Designing a minibinder for FAM136A

The target is protein FAM136A from Oppiidae.

Target sequence: MASEAQTRVQKCFHDLMNDLDKSCMRRIQGEMHRCAAQCCDRTDLSMEGNHECISKCSQPLQTAQAYVEREVNGFQDRIERCVLSCQDGIKDKIGAQTTDDQMKGFTTQFESCVVKCVDTHIGLMPNMLSKMKEFIKKGSYN

Starting binder: MSEAFRKIKELIKEKGVTSKEELKRAIREVAEDSDDDDDLEELLEMVDSAKSKQDLWAIVFKTDHEDITLVLAFFLLFAWDDDD

Co-folded model of the target and the binder:
Amino acid sequence: MASEAQTRVQKCFHDLMNDLDKSCMRRIQGEMHRCAAQCCDRTDLSMEGNHECISKCSQPLQTAQAYVEREVNGFQDRIERCVLSCQDGIKDKIGAQTTDDQMKGFTTQFESCVVKCVDTHIGLMPNMLSKMKEFIKKGSYN
Amino acid sequence: MSEAFRKIKELIKEKGVTSKEELKRAIREVAEDSDDDDDLEELLEMVDSAKSKQDLWAIVFKTDHEDITLVLAFFLLFAWDDDD
Repeated sequence: MASEAQTRVQKCFHDLMNDLDKSCMRRIQGEMHRCAAQCCDRTDLSMEGNHECISKCSQPLQTAQAYVEREVNGFQDRIERCVLSCQDGIKDKIGAQTTDDQMKGFTTQFESCVVKCVDTHIGLMPNMLSKMKEFIKKGSYN
Repeated sequence: MSEAFRKIKELIKEKGVTSKEELKRAIREVAEDSDDDDDLEELLEMVDSAKSKQDLWAIVFKTDHEDITLVLAFFLLFAWDDDD
């Protein structure tokens, strides 16, 4: 059960990143390279001017990559906070009189809570992907 | 992303092994930013003494260190083999 959840998360994340690459990020990467090639065609630029021209070409891709990183990190942070909330909830139930049988029950409750955190957040990945694609295509990064 | 989650991914990826020794290494690496040496050694002894998945889950309730909590939880969910 836990091993299945790990496999699902890895596959979902890989599919999300691959979809994002094919749907919008690769196009932006292609535009960067074409922009850089045009910089090199300008015979009026000094060596330093050419380097600055090329450097500016990378800004749209860097901005899109930073946005994706923020969204992915925020998503991962939410999963982690969910797990820590599970721990806090169980710790509130543990006392000096807690029996071994109760501890086994709390352990099962904690595992179930963490699996639910993972399953819930996997269910939100399609919405996150759709939002990211829309913002990247519009250039609206906030 | 938490440092604990990244370290666990790296250890699993590099070694591919799910064992108490790898878990203890991950706990030590995450706790190196903490000066809580006595509590760390007690937790590591509890890992050595554990004979079941439930014993390892119980360790989660003995620590207030968030990164150790995440290391233990993700190890038990993602690296532990239920088949015994």

Every structure and every verdict on binding here comes from calculation, not from experiment.

Problem. The binder's Phe61 rests against the target's Ile90, Ile94, Met103, Phe106, Thr107 and Phe110. How does the replacement F61L fare?

Solution. It brings a large predicted gain and becomes the parent sequence. Leu61 keeps Ile90, Thr107 and Phe110, while the binder's Trp57 and Leu77 pick up target Val114 and Val115, respectively. A smaller nonpolar side chain may let the neighbors settle more closely.

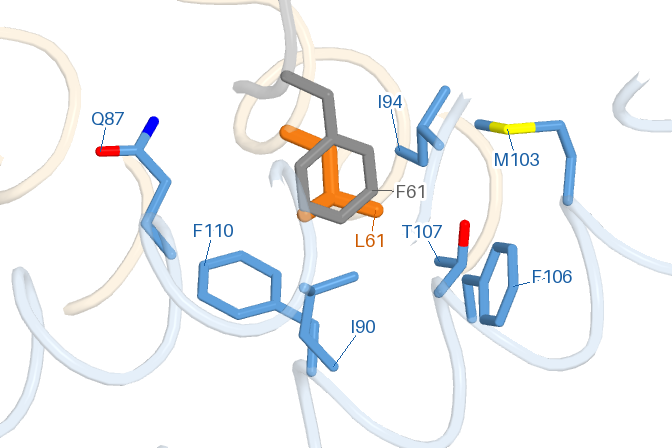
F61L beside target Ile90, Ile94, Phe106 and Phe110, with the old side chain gray, the new one orange and target residues blue. The close-ups each come from a single predicted structure, whose polar contacts are dashed; the text counts only contacts that most of the models share.

Problem. Binder Val60 touches target Phe110 and hydrogen-bonds through the backbone with target Gln87. What does V60L do?

Solution. It ranks lower and is dropped. Leu60 makes the same contacts, though binder Leu77 loses target Val115. The extra bulk may nudge the surrounding packing, a cost that could depend on the neighbors.

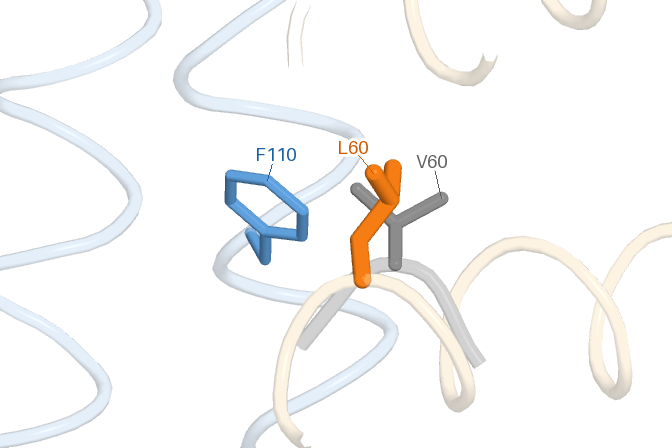
V60L beside target Phe110.

Problem. Consider T69N+L77F+F78A. Binder Thr69 touches target Leu84 and hydrogen-bonds to Gln87. Binder Leu77 meets target Val114 and Val115, and binder Phe78 meets target Val9 and Val118. What follows?

Solution. The calculation strongly disfavors the set, and the parent sequence stays. No reliable bound arrangement emerges. Reshaping several nonpolar contacts at once may be responsible, but no replacement can be singled out.

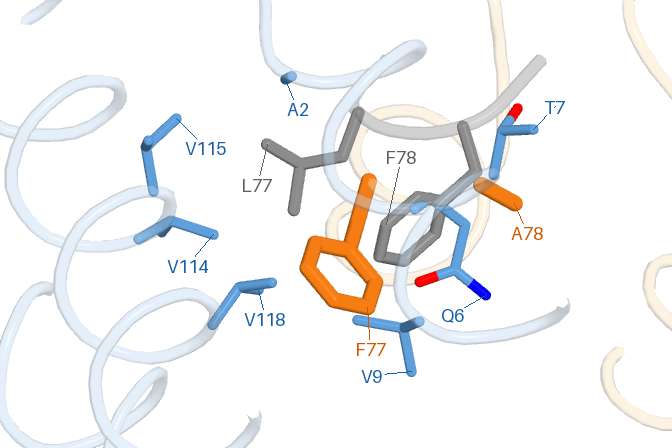
L77F and F78A near target Val9, Val114, Val115 and Val118.

Problem. Binder Ile12 only grazes target Gln6, Thr7 and Gln10, and binder Lys62 grazes target Lys91. Does I12V+K62E matter?

Solution. The ranking is essentially unchanged, so the parent sequence is kept. Val12 still brushes Gln10, and Glu62 touches target Met103. Both positions probably contribute little here.

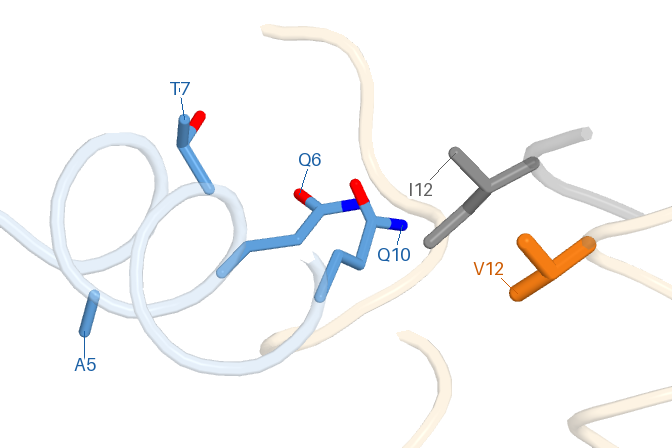
I12V near target Gln6, Thr7 and Gln10.

Problem. Binder Trp57 covers target Thr107, Phe110, Glu111 and Val114. Binder Thr63 makes backbone hydrogen bonds with target Gln87 and Lys91, and binder Phe78 touches target Val9 and Val118. How does W57D+T63Y+F78Y compare?

Solution. A large predicted loss rules it out. The binder shifts, Tyr63 loses the Lys91 bond, and Tyr78 moves to target Gln10. Asp57 gives up Val114 and brings a negative charge near Glu111, a plausible but unisolated cause.

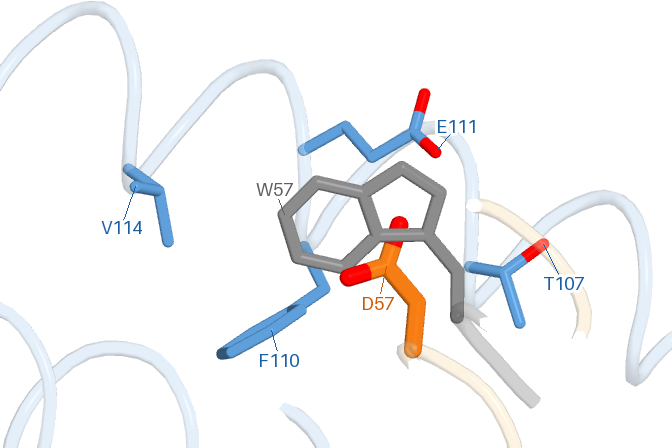
W57D beside target Thr107, Phe110, Glu111 and Val114.

Problem. Binder Phe5 leans on target Phe13 and Gln76, and binder Leu70 on target Glu80, Val83 and Leu84. What comes of F5S+L70F?

Solution. The pair ranks far lower and is discarded. In a shifted complex, Ser5 hydrogen-bonds to Glu80, and Phe70 retains only Glu80. The new bond probably cannot repay the lost nonpolar packing.

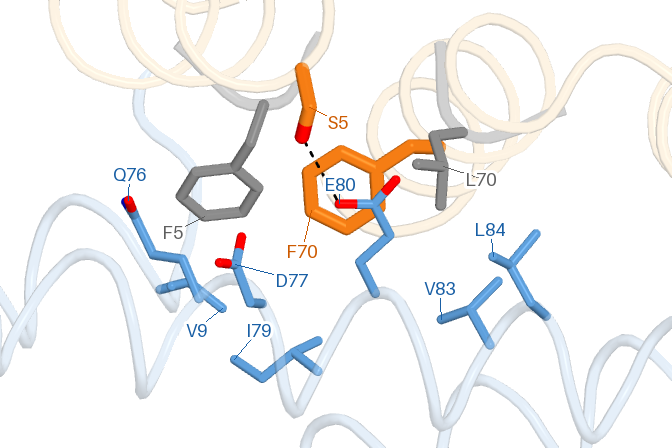
L70F and F5S near target Gln76, Glu80, Val83 and Leu84.

Problem. This round tries M1N+A58N+V60Y. Binder Met1 has no lasting contact, binder Ala58 skims target Thr107, and binder Val60 meets target Gln87 and Phe110. What is the result?

Solution. The predicted loss is large, and nothing is carried forward. The complex cannot be modelled with confidence. Tyrosine may be too bulky at position 60, although the asparagines could also contribute.

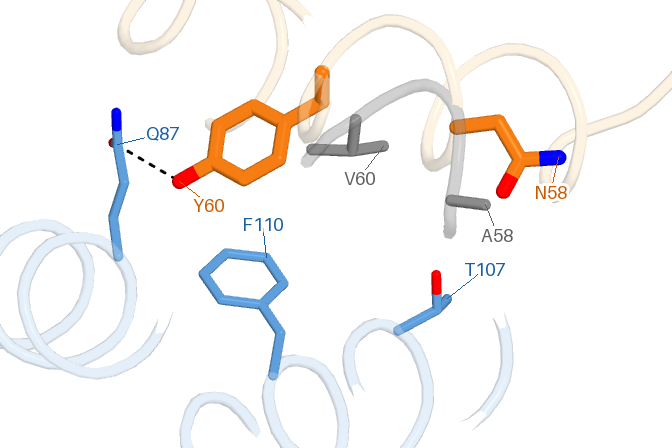
V60Y and A58N near target Gln87, Thr107 and Phe110.

Problem. Binder Trp57 lies across target Thr107, Phe110, Glu111 and Val114, with binder Leu77 against target Val114 and Val115. How does W57M+L77V rank?

Solution. It ranks higher and becomes the parent sequence. The binder repositions, with Met57 on target Ile90, Thr107 and Phe110, and Val77 on Glu111 and Val114. Both side chains are smaller but still nonpolar, and they may fit well together.

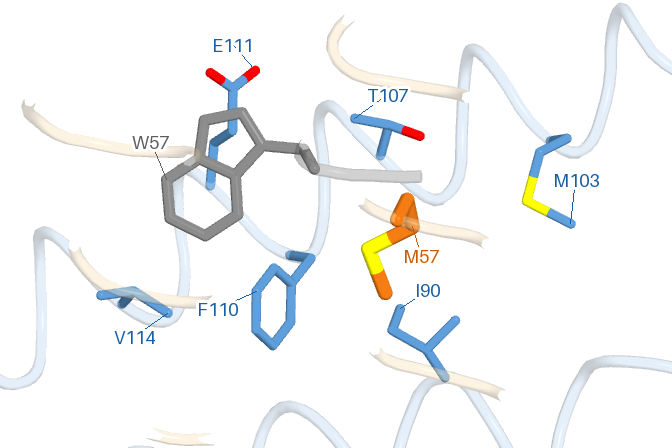
W57M near target Ile90, Thr107, Phe110 and Val114.

Problem. Binder Ile59 has no consistent contact, while binder Thr69 touches target Leu84 and Gln87 and hydrogen-bonds to the latter. What about I59A+T69V?

Solution. The calculation favors the pair, which is carried forward. Val69 keeps both neighbors without the hydrogen bond, and Ala59 stays off the target. The binder shifts, and its Lys9 forms a salt bridge with target Glu80. Swapping a hydroxyl for a methyl may suit Leu84, though Ala59 could help indirectly.

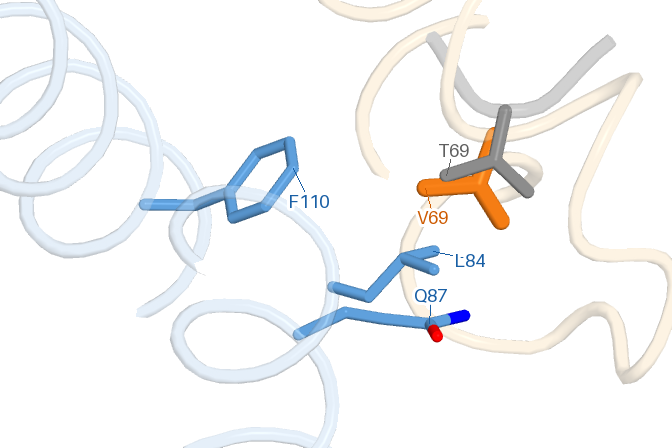
T69V beside target Leu84, Gln87 and Phe110.

Problem. Binder Leu61 now nestles among target Ile90, Ile94, Phe106, Thr107 and Phe110. Binder Ala73 touches target Phe110, and binder Phe74 touches target Ile79 and Val83. How does L61F+A73R+F74Y do?

Solution. It falls far lower in the ranking and is set aside. Arg73 hydrogen-bonds to target Gln87, but Phe61 loses Phe106 and Thr107, and Tyr74 moves to target Glu80. The salt bridge from binder Lys53 to target Glu111 breaks. The larger side chains may together push the binder out of place.

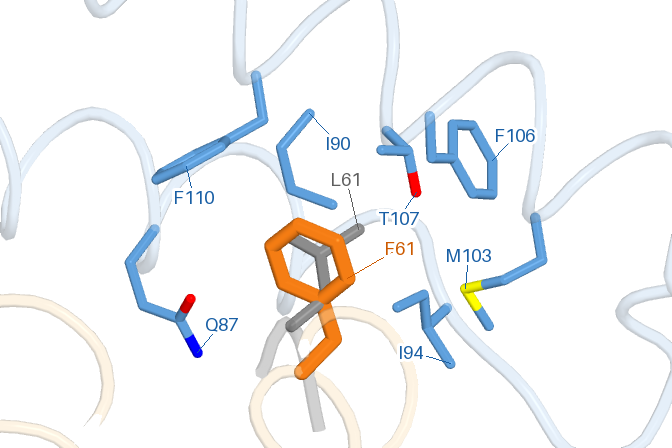
L61F among target Ile90, Ile94, Phe106 and Phe110.

Problem. Binder Ala58 touches target Met103, binder Leu70 rests on target Glu80, Val83 and Leu84, and binder Val77 meets target Glu111 and Val114. What does A58S+L70E+V77A bring?

Solution. A predicted loss leaves the parent sequence in place. Ser58 moves to target Thr107, Ala77 hardly reaches the target, and Glu70 sits by the like-charged Glu80 without Val83 or Leu84. Repulsion and thinner packing are both likely costs.

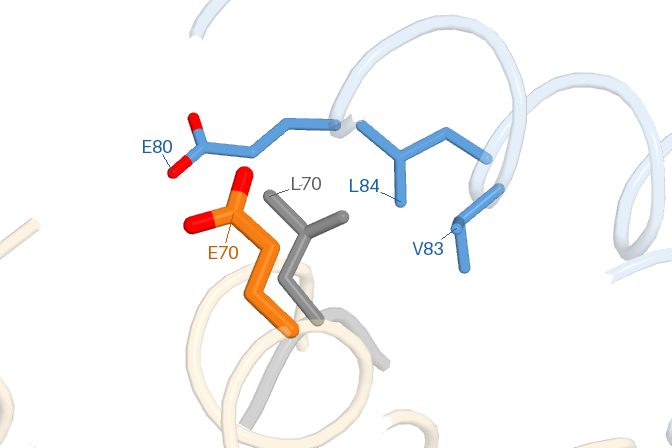
L70E beside target Glu80, Val83 and Leu84.

Problem. Binder Lys53 forms a salt bridge with target Glu111, binder Leu61 fills the patch around target Ile90 and Phe110, and binder Ala73 also touches Phe110. How is K53S+L61Y+A73F judged?

Solution. It is heavily disfavored by the calculation and is not kept. No dependable complex is obtained. Added rings may crowd Phe110, and serine cannot supply the charge pairing, but these effects are inseparable here.

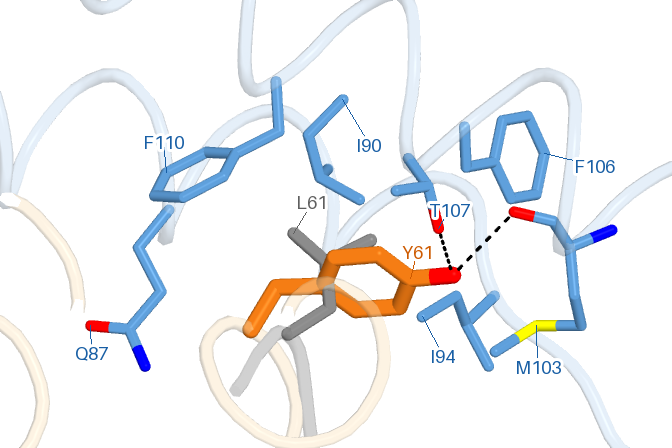
L61Y among target Ile90, Ile94, Phe106 and Phe110.

Problem. Binder Met57 touches target Thr107 and Phe110, and binder Val60 also touches Phe110. Binder Thr63 has backbone hydrogen bonds with target Gln87 and Lys91. What happens with M57W+V60L+T63V?

Solution. The set yields a predicted gain and becomes the parent sequence. The binder moves, placing Trp57 on target Ala2, Phe110 and Val114, while Leu60 and Val63 preserve their predecessors' contacts. Binder Lys9, Lys13 and Lys53 find new polar partners in target Asp77, Asn73 and Gln6, respectively. V60L alone ranked lower earlier, so its effect may depend on context, or the other replacements may outweigh it.

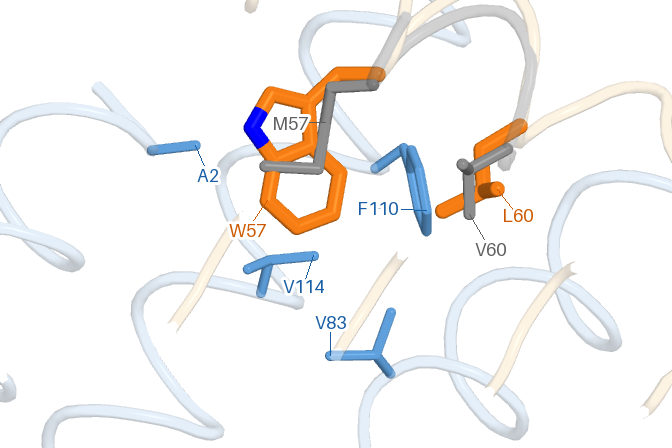
M57W and V60L near target Ala2, Val83, Phe110 and Val114, with the old binder laid onto the new pose.

Problem. Binder Leu61 contacts target Ile90, Ile94, Phe106 and Phe110, and binder Trp80 makes a backbone hydrogen bond with target Gln6. How does L61T+W80M compare?

Solution. It ranks far lower and is dropped. Thr61 holds only Ile90 and Phe110, Met80 merely brushes target Ala2, and the shifted binder loses its newly gained lysine contacts. Threonine is probably too short and polar for this patch, though losing Trp80 may matter too.

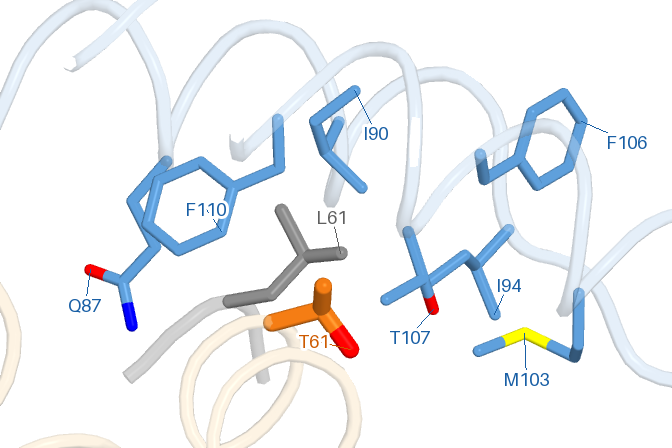
L61T among target Ile90, Ile94, Phe106 and Phe110.

Problem. Binder Gln54 skims target Met1 and Glu111, while binder Leu61 sits among target Ile90, Ile94, Phe106 and Phe110. What does Q54F+L61F do?

Solution. The calculation disfavors it, so the parent sequence stands. Phe54 reaches target Asp100, Met103 and Lys104, and Phe61 adds Met103 and Thr107. However, the binder shifts, and its Lys9 and Lys13 lose their links to target Asp77, Glu80 and Asn73. Extra packing at one end seems to cost polar contacts at the other.

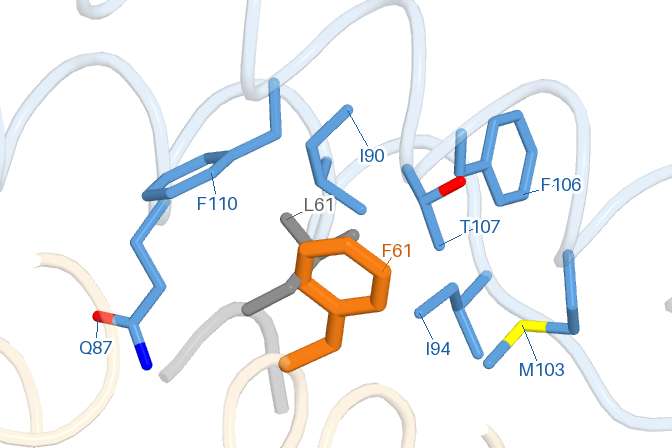
L61F among target Ile90, Met103, Thr107 and Phe110.

Problem. Binder Ala58 grazes target Thr107, binder Glu66 touches target Leu84, and binder Phe74 lies against target Glu80. How does A58Y+E66P+F74H fare?

Solution. It gives a predicted gain and is kept. Tyr58 covers target Met103 and Thr107, Pro66 stays on Leu84, and His74 hydrogen-bonds to Glu80. Each plausibly suits its surroundings better, but none was tested alone.

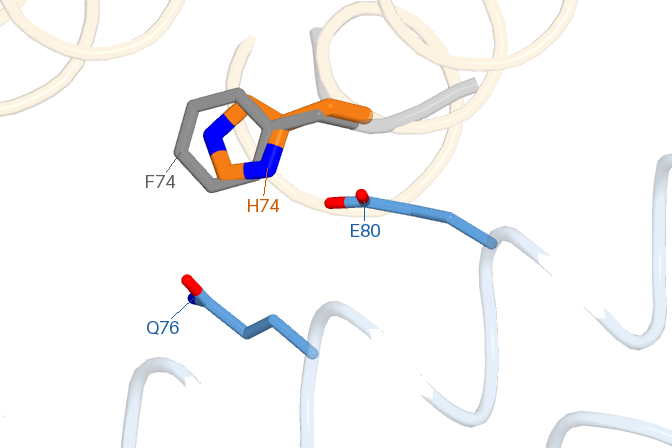
F74H beside target Gln76 and Glu80.

That design is the best overall, ranking far higher than the start, with a confidently predicted interface.

Final binder: MSEAFRKIKELIKEKGVTSKEELKRAIREVAEDSDDDDDLEELLEMVDSAKSKQDLWYALLKVDHPDIVLVLAHFLVFAWDDDD

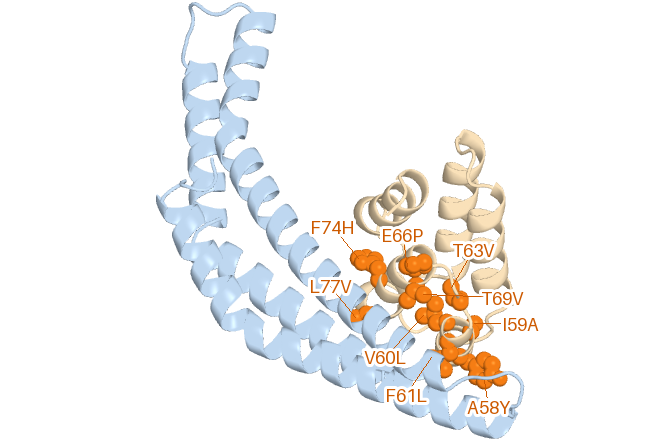
The final complex, with the target pale blue, the binder pale orange and side chains that differ from the start as orange spheres.

The predictions favor a nonpolar core against target Ile90, Met103, Phe106 and Phe110. Leucine at binder position 61 has the clearest support, since F61L helped on its own. The remaining preferences rest largely on combined replacements. Nearby, the binder does well with tryptophan or methionine at 57, tyrosine at 58, and valine or leucine at 60 depending on context. Around target Leu84, the predictions favor binder Pro66, Val69 and Leu70, with a small Ala73 close by.

Polar contacts complete the modelled interface. Binder Lys9 and His74 engage target Glu80, Lys9 also pairs with target Asp77, binder Asp64 pairs with target Lys91, and binder positions 60 and 63 make backbone hydrogen bonds with target Gln87. The predictions argue against acidic side chains facing target Glu80 or Glu111, against aromatic or polar residues at binder position 61, and against added bulk at 70 or 73.